The binder covered a surface of a cyanobacterial DUF192 domain-containing protein made up of a largely hydrophobic N-terminal helical stretch, a short polar helix and a neighbouring loop rich in aromatic residues. All structures and outcomes described here were computed predictions, not measurements.

Target sequence: MSRNNKNATVRLFALVAIGMTALISQSGISGISDAGKVDAKMPMARVGKDNIVTLEVATTEAEIQRGLMQRTSLGKDAGMVFIFNPPRAVNFWMFNCLMPLDMLFIKNGKIVRIFEHVPPCKSPNPQDCPTYPSGPGVDVTHVIEVNAGYAKAHDLKVGDPVSFETP

Starting binder, an 80-residue minibinder: GAVLSEPEGDTPFAEAMRRLLAMDLPPEEKMTIRMFGGVKTPEELLETYFAVFPEQKPETEEEYEEILEEVKELLEEVLQ

The predicted pose of the binder on its target:
Amino acid sequence: MSRNNKNATVRLFALVAIGMTALISQSGISGISDAGKVDAKMPMARVGKDNIVTLEVATTEAEIQRGLMQRTSLGKDAGMVFIFNPPRAVNFWMFNCLMPLDMLFIKNGKIVRIFEHVPPCKSPNPQDCPTYPSGPGVDVTHVIEVNAGYAKAHDLKVGDPVSFETP
Amino acid sequence: GAVLSEPEGDTPFAEAMRRLLAMDLPPEEKMTIRMFGGVKTPEELLETYFAVFPEQKPETEEEYEEILEEVKELLEEVLQ
């Protein structure tokens, strides 16, 4: 009987957790290879007919997993775009989020799924957090997160167009 | 929001993560593995982990490199 795979899993996460708990860091690692992505230009999206959203961009895995965690507010027409290249099926969640959001799942310039008023998940245990999938076999190119209520206020529907522009 | 996914790609890292998910692990540990399903390298694993938990980031580059080496060694054990 090999115990090594179960032990390796426990050791991996225990080493990360123990090493990390014993050390408190005040600064983040700047692993951004394209340092101008967020600071130089914020893309805008046209969503539906004439709704303009100004977006922070998440493209690296680190940016995607951080998302809007710990954010307490967004500007009225602000949000975040998550970019998946190549497209993939995704399963979003609200772990460590502090505000409710609307999620717009996008494939090739069209909304394919909307979750409205998604509540934050404040549980310390990630396994308690519900998930919000793109759906079986639905590979998305983008997800946009905006303030909760945005989709209803602007009458957004599955099938509506989404285009991205540099301001 | 953030993404949970199955490990993707043909890298040794992705193969190691798929092997971990195939084990008889508690559901909470499998969810933690899926938090990193889009990660392709040990370097990206640590970068992603500390993006989610910035308060846990090591104070020095030397400590970071030690953690990275340990992660690489553990992943090699999983692949054996």

Each variant was built on and compared with the parent, the best design up to that point.

## Variant 1: P54F+Q56Y

Both changes lay in the loop after binder helix 3, where P54 grazed target R66 and Q56 grazed target M20 and L23. Per the model, the pair probably impaired recognition of the target. F54 packed against target I32 and R66, Y56 met target G19, and the binder shifted. The aromatic rings may have gained their contacts at the cost of the overall fit.

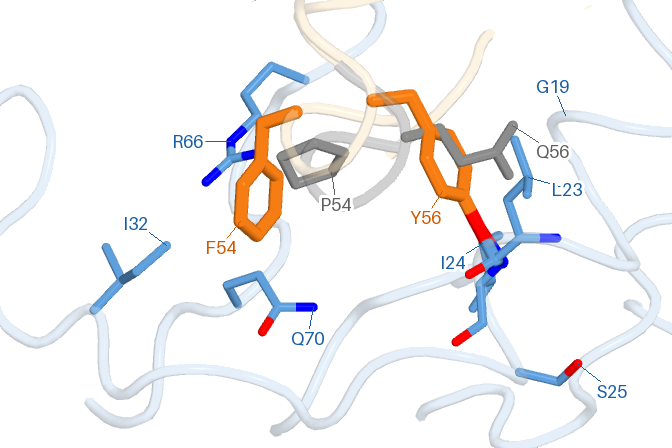
Q56Y and P54F near target G19, L23, I32 and R66, with old side chains in gray, new ones in orange and target residues in blue. The close-ups each come from a single predicted structure, whose polar contacts are dashed; the text counts only contacts that most of the models share.

## Variant 2: A2L+E70F

A2, in the binder's N-terminal tail, lay against target Q65 and W93 and formed a backbone hydrogen bond with W93. E70, in helix 4, had no lasting target contact. The variant was predicted to be a weaker hit than the parent. L2 kept the alanine's contacts and added target M69, F70 found no partner, and the pose moved. Leucine may have been too bulky here, although an unpartnered phenylalanine could also have been costly.

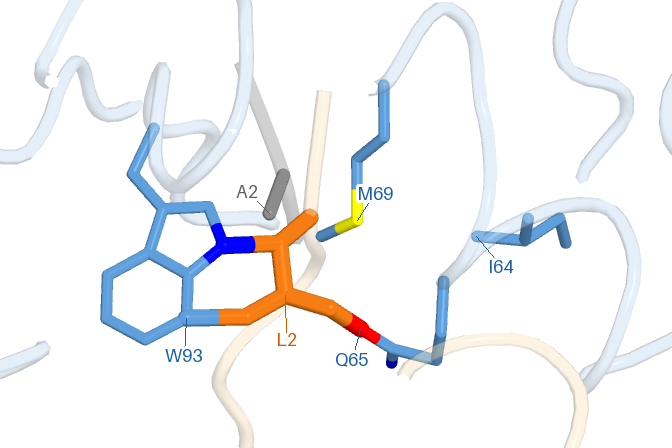
A2L beside target I64, Q65, M69 and W93.

## Variant 3: L4I+Q56R

L4, also in the tail, paired its backbone with target N91 and rested on target W93, while loop residue Q56 only brushed target M20 and L23. With these changes, the target was expected to find the binder a tighter partner, and the variant became the parent. I4 retained both interactions and reached target T131, whereas R56 merely skimmed target I18 and I24. The binder repositioned, bringing its T32 onto target A17 and its M35 onto target F95. Beta-branched isoleucine may have suited the extended backbone, but neither change was tested alone.

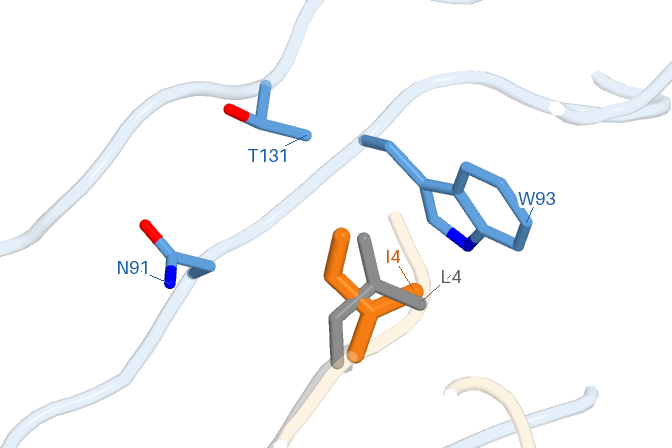
L4I with target N91, W93 and T131.

## Variant 4: G1Y+P26F+E44Y

The backbone of binder G1 was hydrogen-bonded to target E145. Loop residue P26 had no persistent contact, and E44 in helix 3 lay against target E61 despite their like charges. In the model, these changes severely impaired recognition. No reliable complex emerged, so the new contacts were unknown. Tyrosine may have crowded the tip of the tail, or losing the proline may have loosened the turn into helix 2.

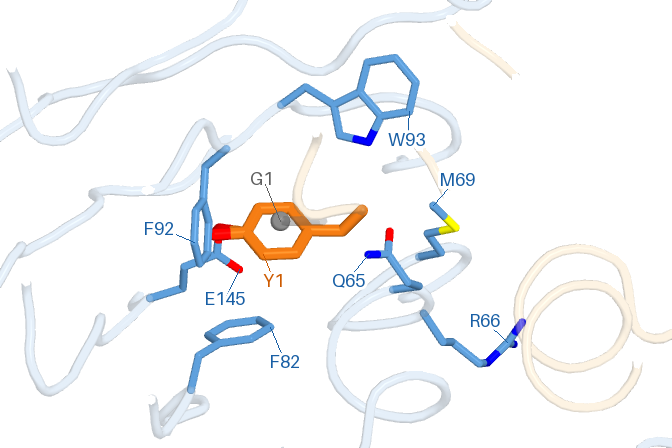
G1Y among target Q65, F82, F92, W93 and E145.

## Variant 5: V52L+E59W

V52, at the end of binder helix 3, sat against target Q65 and M69, while loop residue E59 stayed clear of the target. This binder was a much weaker predicted hit than the parent. L52 touched the same residues as valine and W59 made no stable contact, so the contacts did not explain the drop. A site too snug for leucine was one possibility.

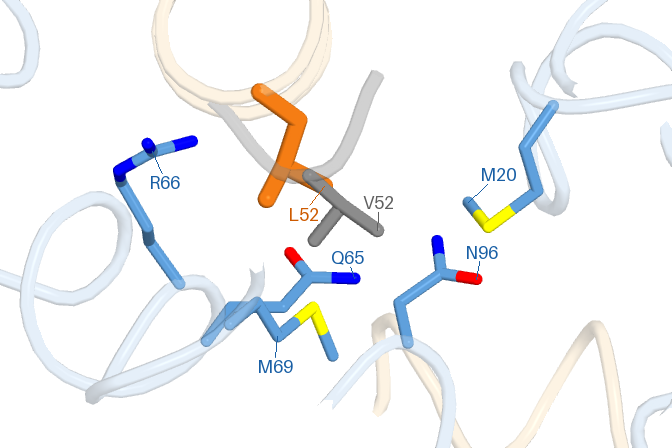
V52L near target Q65, R66 and M69.

## Variant 6: E29M+V52W+E59N

E29 in binder helix 2 rested on target F13, V52 contacted target Q65 and M69, and E59 had no regular partner. The changes were expected to make the binder a far looser partner, and the model could not place it with confidence. Together with variant 5, this suggested little spare room at position 52. However, both variants also removed E59, and E29M may have contributed.

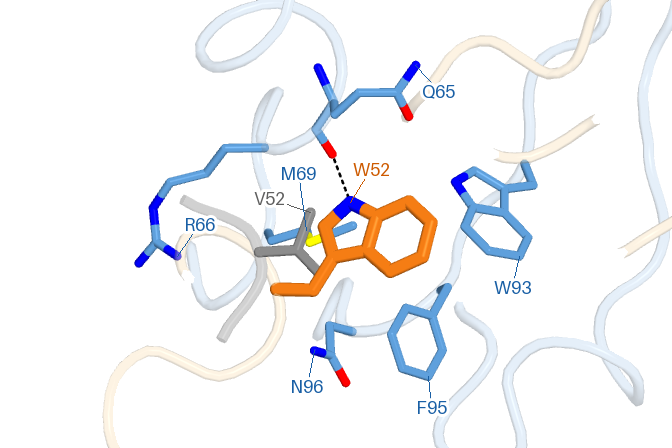
V52W amid target Q65, R66, M69, W93 and F95.

## Variant 7: E29M+M35Y

Both positions were in binder helix 2. E29 touched target F13, while M35 lay across target W93 and F95 and hydrogen-bonded through its backbone to target Q65. According to the model, recognition was greatly weakened, and no dependable pose was found. A rigid tyrosine ring may not have fitted where flexible methionine did. E29M, shared with variant 6, was an equally possible cause.

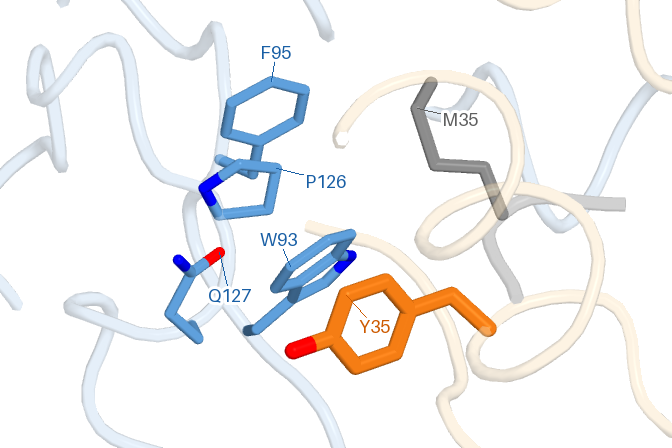
M35Y beside target W93, F95, P126 and Q127.

## Variant 8: A2L+G9E

In this parent, binder A2 contacted target Q65 and paired its backbone with target W93, while loop residue G9 made no lasting contact. The variant was computed to be a weaker hit. E9 found no partner, but the tail slipped by one residue. L2 occupied the site formerly held by binder V3, against target I64, V90 and F92. V3 moved on to target N91 and W93, and binder G1 lost its bond to target E145. As in variant 2, leucine seemed poorly suited to the alanine's site.

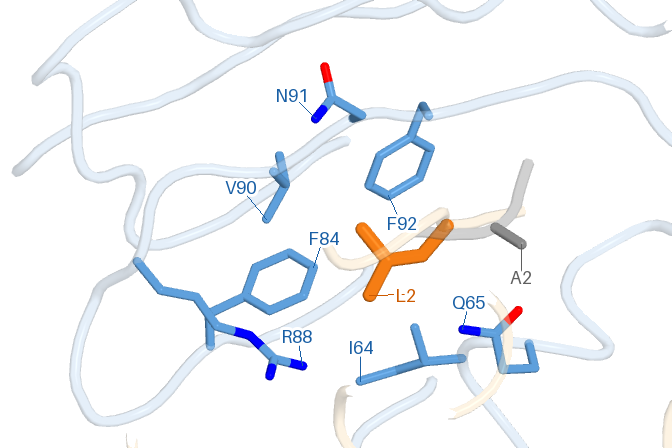
A2L with target I64, Q65, F84, V90 and F92.

## Variant 9: M35I+P54H+L75M

Binder M35 spanned target W93 and F95, P54 lightly touched target R66, and L75 in helix 4 packed against target L12. With all three replaced, the target was predicted to find the binder a looser partner. I35 kept W93 and the backbone bond to Q65 but traded F95 for target P126. H54 hydrogen-bonded to R66 and touched target Q70, M75 lost L12, and the pose shifted. The lost hydrophobic packing plausibly outweighed the new polar contact.

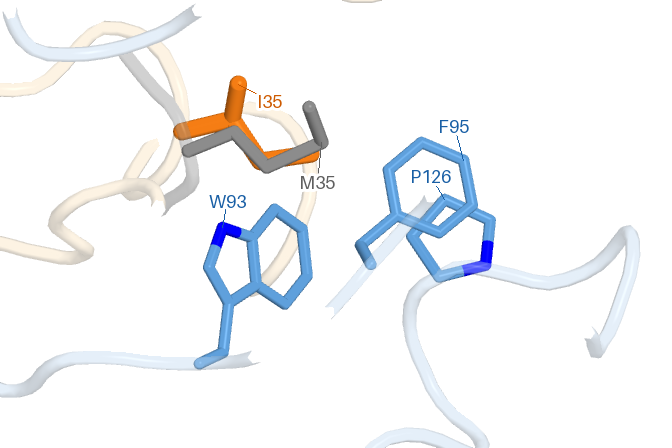
M35I next to target W93, F95 and P126.

## Variant 10: E28Q+E73D+E77D

E28 in binder helix 2 contacted target Q127. In helix 4, E73 grazed target M1 and E77 rested on target A8. Per the model, these changes probably left recognition about the same, and the parent was retained. Q28 only brushed target N125 and Q127, D73 had no stable contact, and D77 skimmed target N5. Binder E8 also lost its salt bridge to target R88. These peripheral contacts apparently contributed little in this parent.

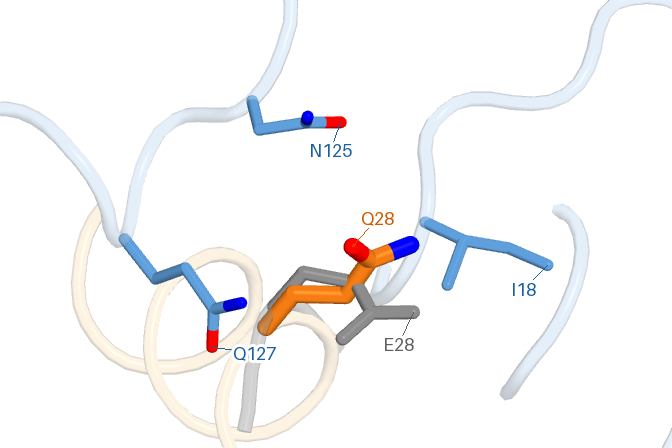
E28Q near target I18, N125 and Q127.

## Variant 11: M31Q+E70N

M31 in binder helix 2 nestled against target W93, P126 and Q127, while E70 in helix 4 hardly reached target R11. The resulting binder was modelled as a weaker hit. Q31 kept P126 and Q127 but left W93, and N70 had no steady partner. As the pose shifted, the tail lost its backbone bonds to target E145 and W93. A polar amide was probably a poor substitute for methionine against the tryptophan ring.

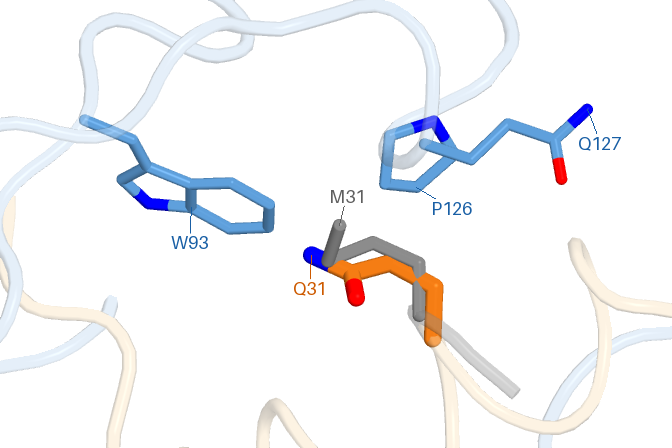
M31Q beside target W93, P126 and Q127.

## Variant 12: M31Q+L45V

The change at binder M31, which contacted target W93, P126 and Q127, was here paired with one at L45, a helix 3 residue that grazed target V16. The target was expected to find this binder a much looser partner. Q31 made only glancing contacts, and V45 made no steady ones. Binder G1, I4 and M35 lost target E145, T131 and F95, respectively. This again implicated M31Q, while valine's low helix propensity may have deepened the loss.

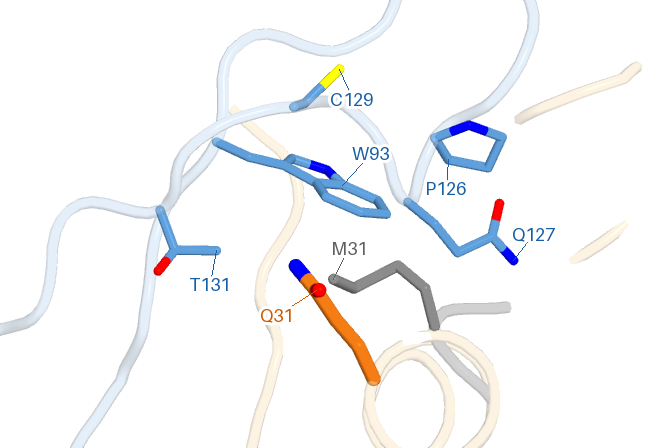
M31Q with target W93, Q127, C129 and T131.

## Variant 13: A2S+F36Y+E77D

Binder A2 touched target Q65 and paired with the W93 backbone, F36 in helix 2 brushed target V16, and E77 lay on target A8. The model indicated that these changes probably enhanced recognition, and the variant became the parent. S2 preserved the alanine's interactions and added a hydrogen bond to W93, suggesting that a small hydroxyl suited the site. Y36 still only brushed V16. D77 kept A8 and formed salt bridges with target R3 and R11. Because E77D had produced no such bridges in variant 10, its benefit, if any, appeared to depend on context.

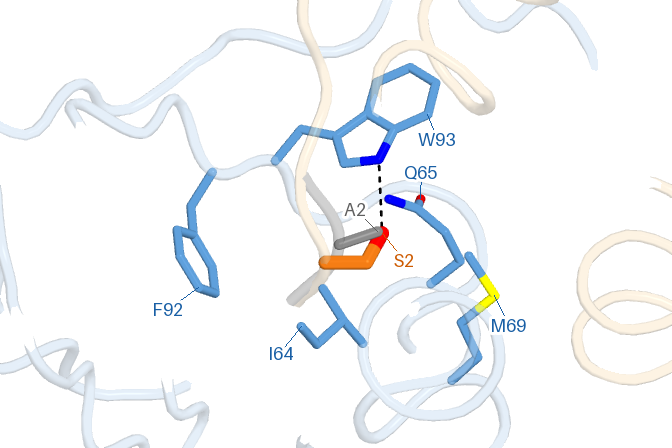
A2S among target I64, Q65, M69, F92 and W93.

## Variant 14: R56V+P58R+D77A

In the loop after binder helix 3, R56 lay against target I24 and P58 had no persistent contact. D77 bridged target R3 and R11 and touched A8. This variant was a weaker predicted hit than the parent. V56 still met I24 and R58 found no partner, while A77 only grazed target N5 and A8. The tail gained hydrogen bonds to target L68 and Q65, but binder M35 lost its bond to Q65. Removing the carboxylate that faced the arginines was a likely contributor.

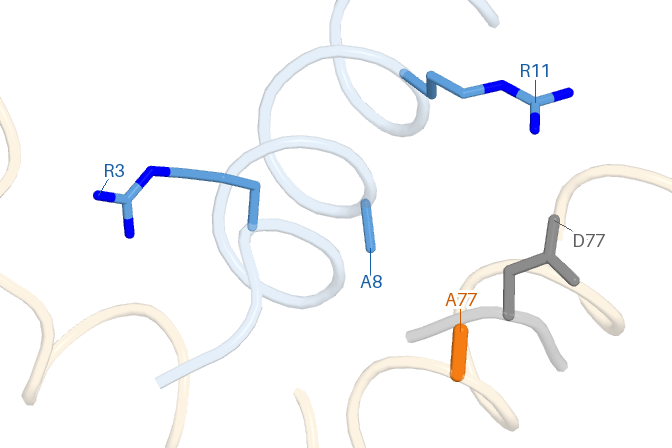
D77A near target R3, A8 and R11.

## Variant 15: M35V+E73Y

Binder M35 covered target W93 and F95 and bonded to target Q65, while E73 in helix 4 formed a salt bridge with target R3. With both replaced, the binder was expected to be a far looser partner. V35 retained only W93, and Y73 had no lasting contact. Valine was probably too short to reach F95, as isoleucine had seemed to be, and the lost charge pair may have compounded the effect.

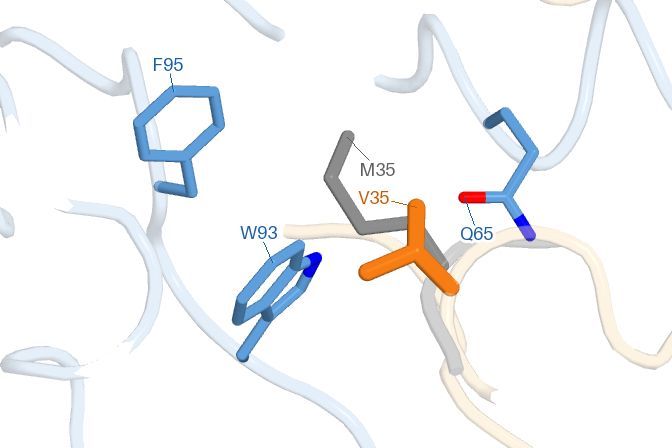
M35V beside target Q65, W93 and F95.

## Final design

The best design overall was variant 13, which carried A2S+L4I+F36Y+Q56R+E77D. It had a confidently modelled interface and was predicted to bind far better than the starting binder.

Final sequence: GSVISEPEGDTPFAEAMRRLLAMDLPPEEKMTIRMYGGVKTPEELLETYFAVFPERKPETEEEYEEILEEVKELLEDVLQ

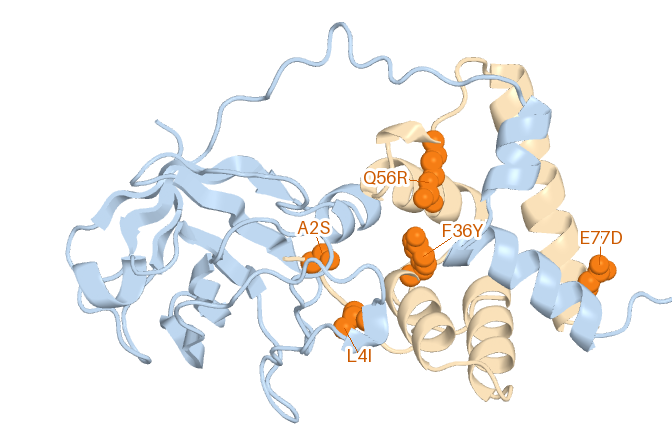
The final complex, with the target in pale blue, the binder in pale orange and side chains differing from the start as orange spheres.

## What the predictions favored

Because changes were always combined, these preferences remained inferences. The predictions favored an extended binder tail bonded through its backbone to target E145, W93, Q65 and N91. It held glycine at position 1, a small residue such as serine at 2, valine at 3 against target I64, F84 and F92, and isoleucine at 4. Flexible, hydrophobic methionines were preferred at binder positions 31 and 35 around target W93, as was a compact valine at 52 against target Q65 and M69.

Along the target's N-terminal helix, the favored design laid aliphatic V71, L74, L75 and V78 over target A8, L12 and L15, with acidic residues at binder positions 73 and 77 facing target R3 and R11.

The predictions argued against bulk at binder positions 1, 2 and 52, glutamine at 31, beta-branched or aromatic residues at 35, methionine at 29, and removal of the acids at 73 and 77. Every variant that put an aromatic residue in place of a non-aromatic one was predicted to bind less well, even when the ring added contacts.